Antibody substitutions at the interface with ThiS

The target is the thiamine biosynthesis protein ThiS from Chloroflexota: MVRLIYRNQVFEVPAGLTVREAMKQVGLNPEITLAVREGKLLHENTILQDGDEVKLIAVISGGEA

The starting antibody Fv, numbered sequentially along each chain, is: VH: QVQLVQSGAEVKKPGASVKVSCKGSGYTSLIAIFHWVRQAPGQRLEWIGEIFILKRKAKYNQKFKGRVTLTVDISASTAYMELSSLRSEDTAVYYCAREELTDEDKEEDIWGQGTLVTVSS VL: DVVMTQSPLSLPVTPGEPASISCRSSQSVVDKFGYISLNWYLQKPGQSPQLLIYGVSNRSSGVPDRFSGSGSGTDFTLKISRVEAEDVGVYYCMQSLQYPDTFGQGTKVEIK

All structures, and the effects of every substitution, are inferred by computation rather than measured.

With VH D103T + VL K32Q, predicted affinity decreases from the starting design, which remains the reference. Originally, the VH Asp103 backbone hydrogen-bonds to target Lys55, and VL Lys32 to the backbone of target Gly27. The variant cannot be placed reliably, so the fate of these bonds is unknown.

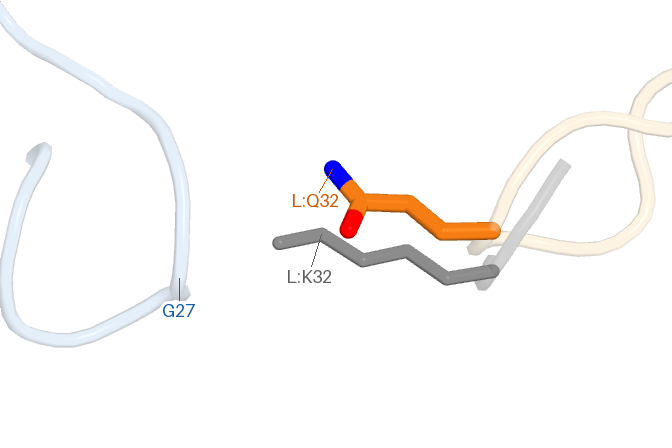
VL K32Q beside target Gly27, with the old side chain gray, the new one orange and the target blue. Only one of the repeated predictions is pictured each time, with dashes for its possible hydrogen bonds; only those that persist from model to model count as bonds in the text.

VH I31L + VH D103Y is disfavored by the calculation. VH Ile31 only grazes target Leu34 and Leu41, while position 103 trades a small acid for a large ring. No dependable arrangement emerges to show which substitution matters.

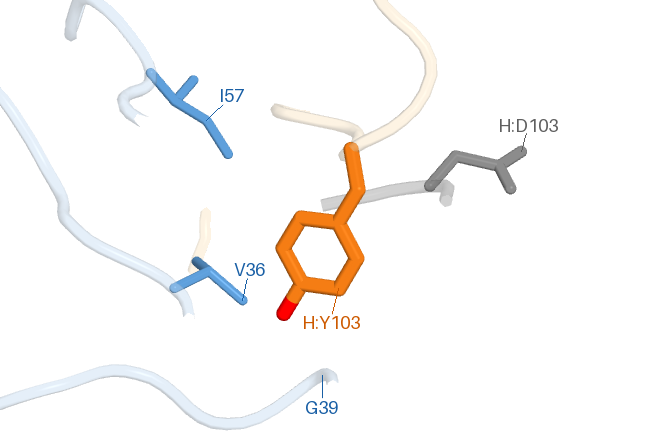
VH D103Y near target Val36, Gly39 and Ile57.

VH H35S + VH D103Y leaves predicted affinity about the same. Position 35 gives up a faint contact with target Ser61, and VH Tyr103 rests against target Val36 and Lys55 in place of the backbone hydrogen bond. Elsewhere, contacts form with target Pro30, Glu31 and Ile32, but VL Asp31 loses its salt bridge to target Arg7. Gains and losses may cancel, and neither substitution is kept.

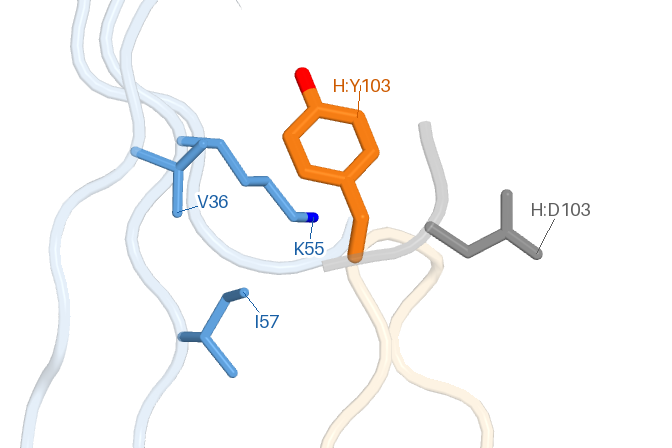
VH D103Y with target Val36, Lys55 and Ile57.

With VH L101Y + VL S96G, the modelled interaction gets weaker. In the reference, VH Leu101 lies against target Ile57 and Val59, and VL Ser96 pairs backbone to backbone with target Gly62. Tyrosine could crowd that hydrophobic patch, or glycine could loosen its loop, but the variant's placement is too uncertain to tell.

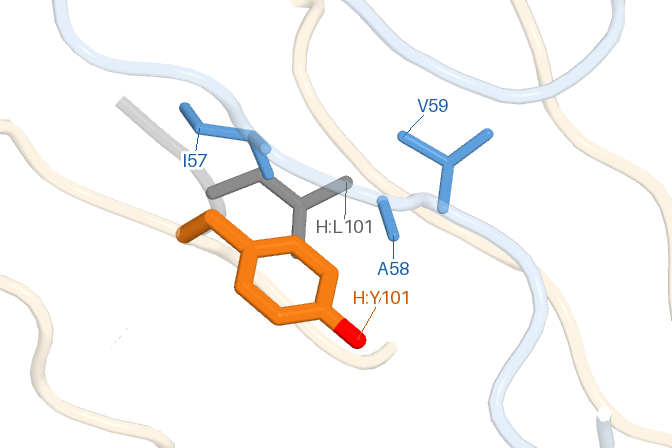
VH L101Y beside target Ile57, Ala58 and Val59.

VH T102V makes little difference to the calculation. Threonine just brushes target Ile57, whereas the similarly sized, nonpolar valine meets target Val36 and hydrogen-bonds through its backbone to target Lys55. These contacts bring no clear advantage, and threonine stays.

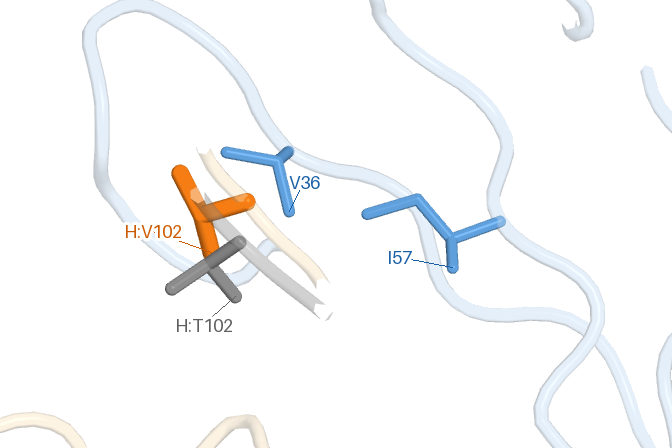
VH T102V near target Val36 and Ile57.

For VH I31V + VH D103T, predicted affinity is essentially unchanged. The antibody shifts on the target, yet VH Val31 still skims target Leu34 and VH Thr103 retains the backbone bond to target Lys55. That bond apparently does not need an aspartate side chain. The reference stands.

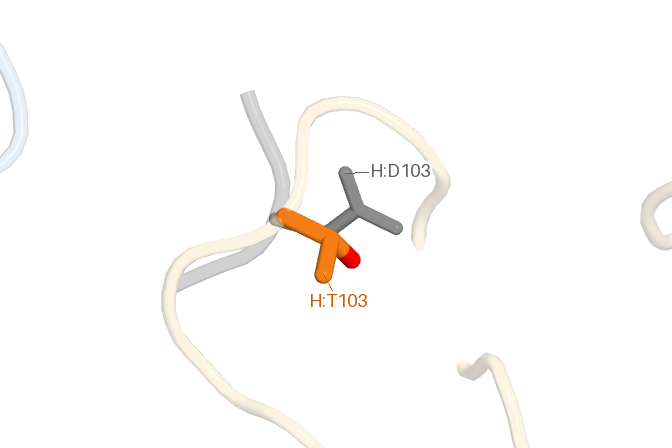
VH D103T, with no target residue close enough to draw.

VH I33V + VH L101I is about as likely to bind as the reference, by the model. VH Val33 keeps the contact with target Val59, and VH Ile101 reaches target Leu34 as well as Ile57 and Val59. Among other changes, VH Asp105 gains a salt bridge to target Lys55 while VL Asp31 loses its bridge to target Arg7. These conservative substitutions seem tolerated but are not retained.

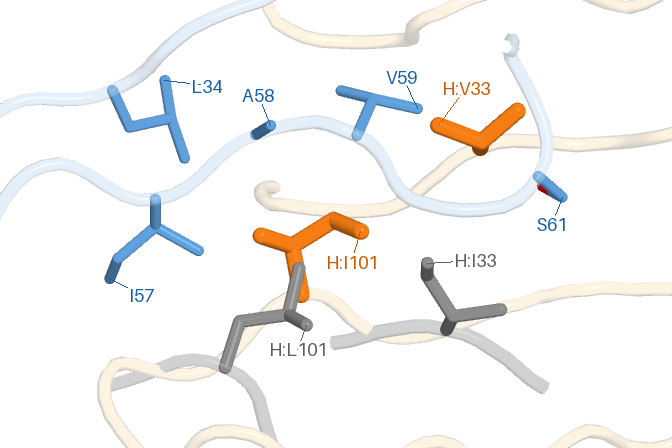
VH I33V + VH L101I among target Leu34, Ile57, Val59 and Ser61.

With VH I33L + VH T102Y, predicted affinity increases, and this variant becomes the reference. Where threonine hardly met target Ile57, VH Tyr102 covers both Val36 and Ile57 and makes a backbone hydrogen bond to target Lys55. Position 33 moves from target Val59 to Ile60 and Ser61, while VH Leu101 loses its packing against target Ile57, and VL Phe33 against target Gln9. A broad ring plausibly suits this hydrophobic strand surface, though its effect cannot be separated from that of VH Leu33.

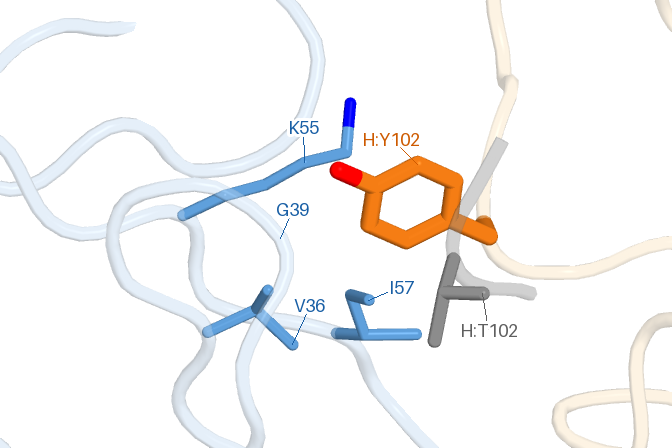
VH T102Y with target Val36, Gly39, Lys55 and Ile57.

VL K32S leaves the modelled interaction about as strong as before. Lysine's bond to the target Gly27 backbone gives way to hydrogen bonding with target Glu64, and VL Ser37 picks up the target Gly62 backbone. The new polar contacts seem to compensate for the old, and lysine stays.

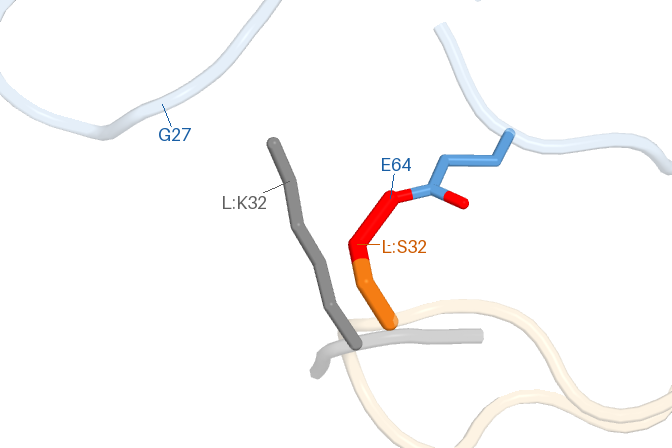
VL K32S near target Gly27 and Glu64.

VH H35Y + VL K32L is less likely to bind, by the model. Leucine's side chain cannot replace lysine's hydrogen bond to target Gly27, and tyrosine adds bulk where VH His35 lightly touches target Ser61. Either could be costly, but there is no trustworthy structure to check.

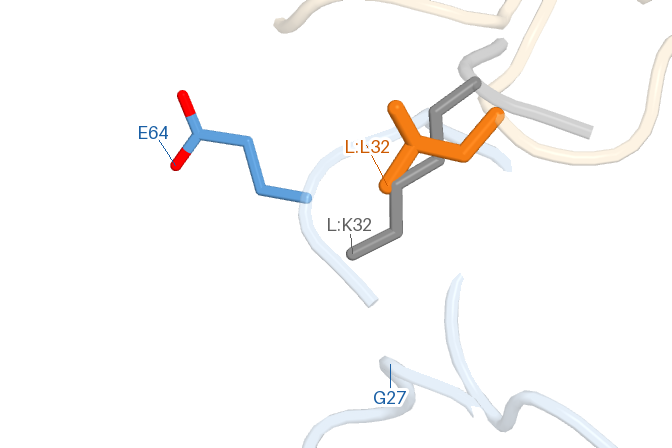
VL K32L near target Gly27 and Glu64.

With VL D31R + VL D101K, predicted affinity decreases sharply. In the current reference, VL Asp31 grazes target Tyr6 and VL Asp101 hydrogen-bonds to target Ser61. Both acids become long, positive side chains, which might crowd the site or repel target Arg7, although the variant's position is unresolved.

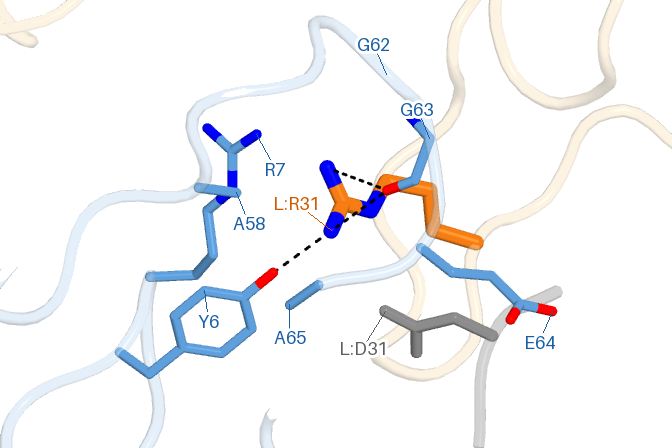
VL D31R near target Tyr6, Arg7 and Gly62 through Ala65.

VL S37Y is favored by the calculation and joins the reference. Serine scarcely reaches target Arg7 and Gly62, whereas tyrosine hydrogen-bonds to Arg7 and lies against Arg7, Gly62 and Gly63. Here the credit belongs to a single substitution. Glycines leave their backbone exposed, probably offering the ring a surface it can approach closely.

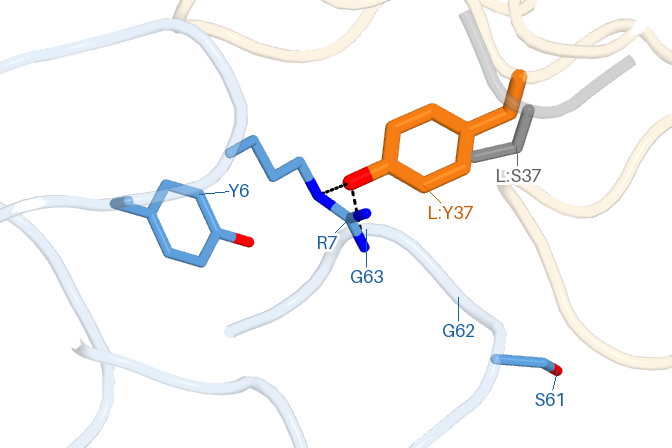
VL S37Y with target Tyr6, Arg7, Ser61, Gly62 and Gly63.

With VH E50A + VH Y102R, the modelled interaction gets much weaker. Alanine cannot reproduce the hydrogen bonds from VH Glu50 to the side chain and backbone of target Ser61. Arginine replaces a ring resting on target Val36, Lys55 and Ile57, potentially bringing like charges together. Both are plausible causes, but no reliable complex distinguishes them.

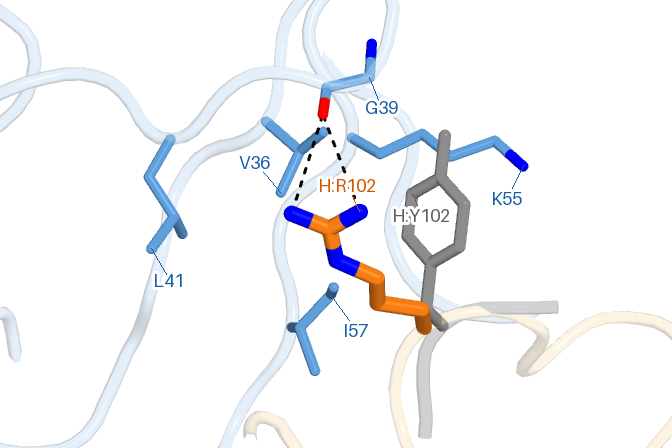
VH Y102R near target Val36, Leu41, Lys55 and Ile57.

VH F52E + VL F33Y is disfavored by the calculation. VH Glu52 keeps phenylalanine's contact with target Val59 but loses Leu34. VL Tyr33 preserves the packing against target Tyr6, Phe11 and Leu28 and adds hydrogen bonds to the target backbone at Val26 and Gly27. Putting a carboxylate against a hydrophobic surface may cost more than those bonds return.

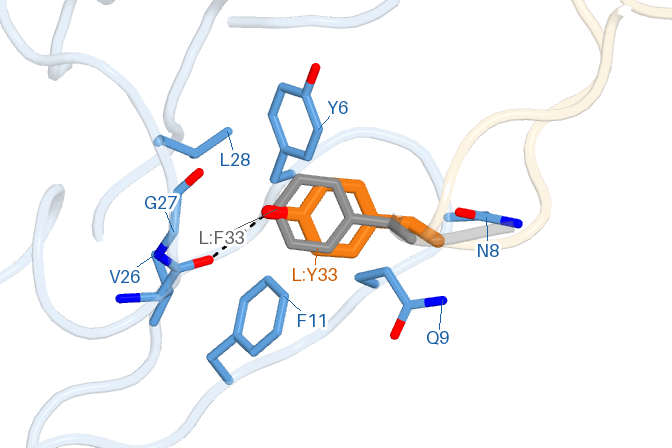
VL F33Y among target Tyr6, Gln9, Phe11, Val26, Gly27 and Leu28.

For VL F33I + VL L97Q, predicted affinity decreases. VL Ile33 keeps the ring's partners, but VL Gln97 loses leucine's backbone bond to target Gly63 and only skims Gly62 and Glu64. New polar contacts form with target Tyr6 and Arg7, while VH Leu33 leaves target Ile60 and VL Lys32 releases target Gly27. These losses, or the smaller surface of isoleucine, may explain the decline.

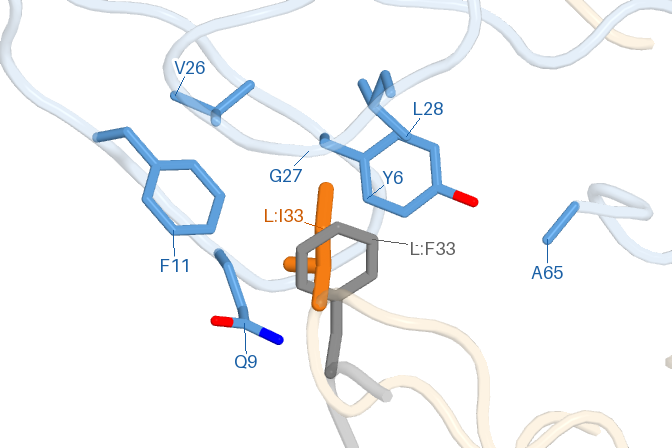
VL F33I among target Tyr6, Gln9, Phe11 and Leu28.

VL L97I + VL D101L is more likely to bind, by the model, and both substitutions carry forward. VL Ile97 preserves the backbone bond to target Gly63, and VL Leu101 sits against target Ser61 where aspartate made a hydrogen bond. VH Lys59 gains target Ile60 as VH Leu33 loses Ser61. Removing a charge from the interface may lower the cost of shedding water, though neither substitution is tested alone.

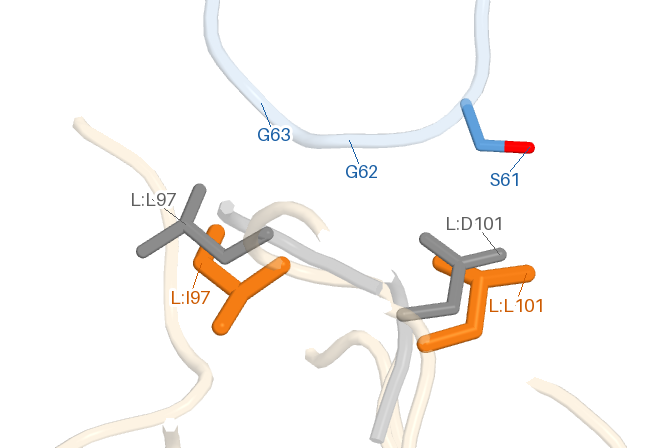
VL L97I + VL D101L beside target Ser61, Gly62 and Gly63.

With VH I53P + VH K57L, the modelled interaction gets stronger, giving a new reference. Neither original residue holds a steady target contact, but VH Leu57 now rests on target Ile60. VH Leu33 also regains target Val59, and VH Leu101 regains target Ile57. Leucine's nonpolar contact is a plausible contributor; proline stays clear of the target and could act by shaping the loop.

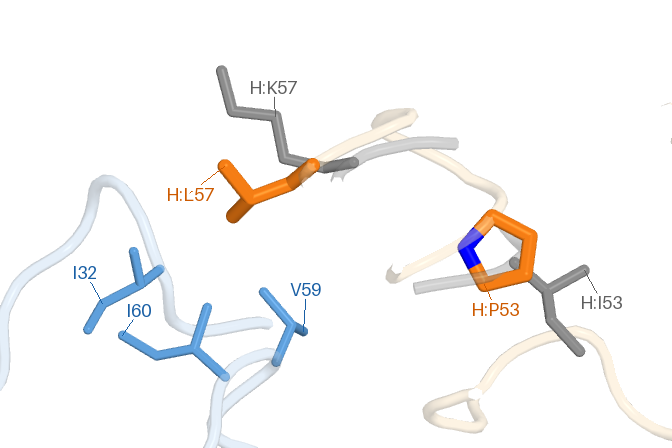
VH I53P + VH K57L with target Ile32, Val59 and Ile60.

VH L57G + VH L101I is strongly disfavored by the calculation. Both VH position 57 and VH Lys59 lose contact with target Ile60, while VH Ile101 keeps target Ile57 and adds Val59. Since VH L101I is tolerated in an earlier pairing, glycine is the likelier cause, perhaps through lost packing and added flexibility. Neither substitution is kept.

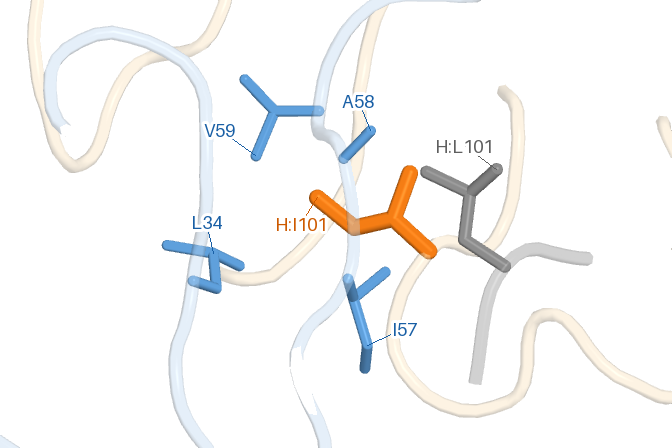
VH L101I near target Leu34, Ile57, Ala58 and Val59.

The best design overall carries VH I33L + I53P + K57L + T102Y and VL S37Y + L97I + D101L. Its predicted affinity is far above that of the start, and its interface is modelled with confidence.

Its sequence is: VH: QVQLVQSGAEVKKPGASVKVSCKGSGYTSLIALFHWVRQAPGQRLEWIGEIFPLKRLAKYNQKFKGRVTLTVDISASTAYMELSSLRSEDTAVYYCAREELYDEDKEEDIWGQGTLVTVSS VL: DVVMTQSPLSLPVTPGEPASISCRSSQSVVDKFGYIYLNWYLQKPGQSPQLLIYGVSNRSSGVPDRFSGSGSGTDFTLKISRVEAEDVGVYYCMQSIQYPLTFGQGTKVEIK

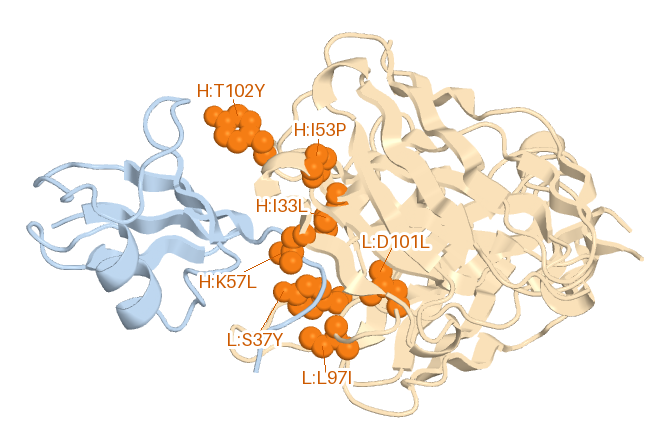
The whole final complex, with the target pale blue, the binder pale orange and side chains that differ from the start as orange spheres.

Against this target, the predictions favor hydrophobic cover for Leu34, Val36, Ile57, Val59 and Ile60. VH supplies it with rings at Phe52 and Tyr102 and aliphatic side chains at 31, 33, 57 and 101, supported by VH Lys59. Target Ser61 is best served by a hydrogen-bonding glutamate at VH 50, alongside VL Tyr99 and a nonpolar VL Leu101. VL Ser96 and Ile97 pair with the target backbone at Gly62 and Gly63, and VL Phe33 fits against target Tyr6, Phe11 and Leu28. The clearest individual preference is for tyrosine at VL 37, spanning target Arg7 and those glycines.

The warnings come from paired substitutions and are less specific. The predictions argue against making VL 31 and 101 positive together, charging the aromatic sites at VH 52 and 102, and stripping down the side chains at VH 50 and 57. They favor extending nonpolar packing while preserving the hydrogen bonds from VH Glu50 and the VL backbone to the target loop at Ser61 through Gly63.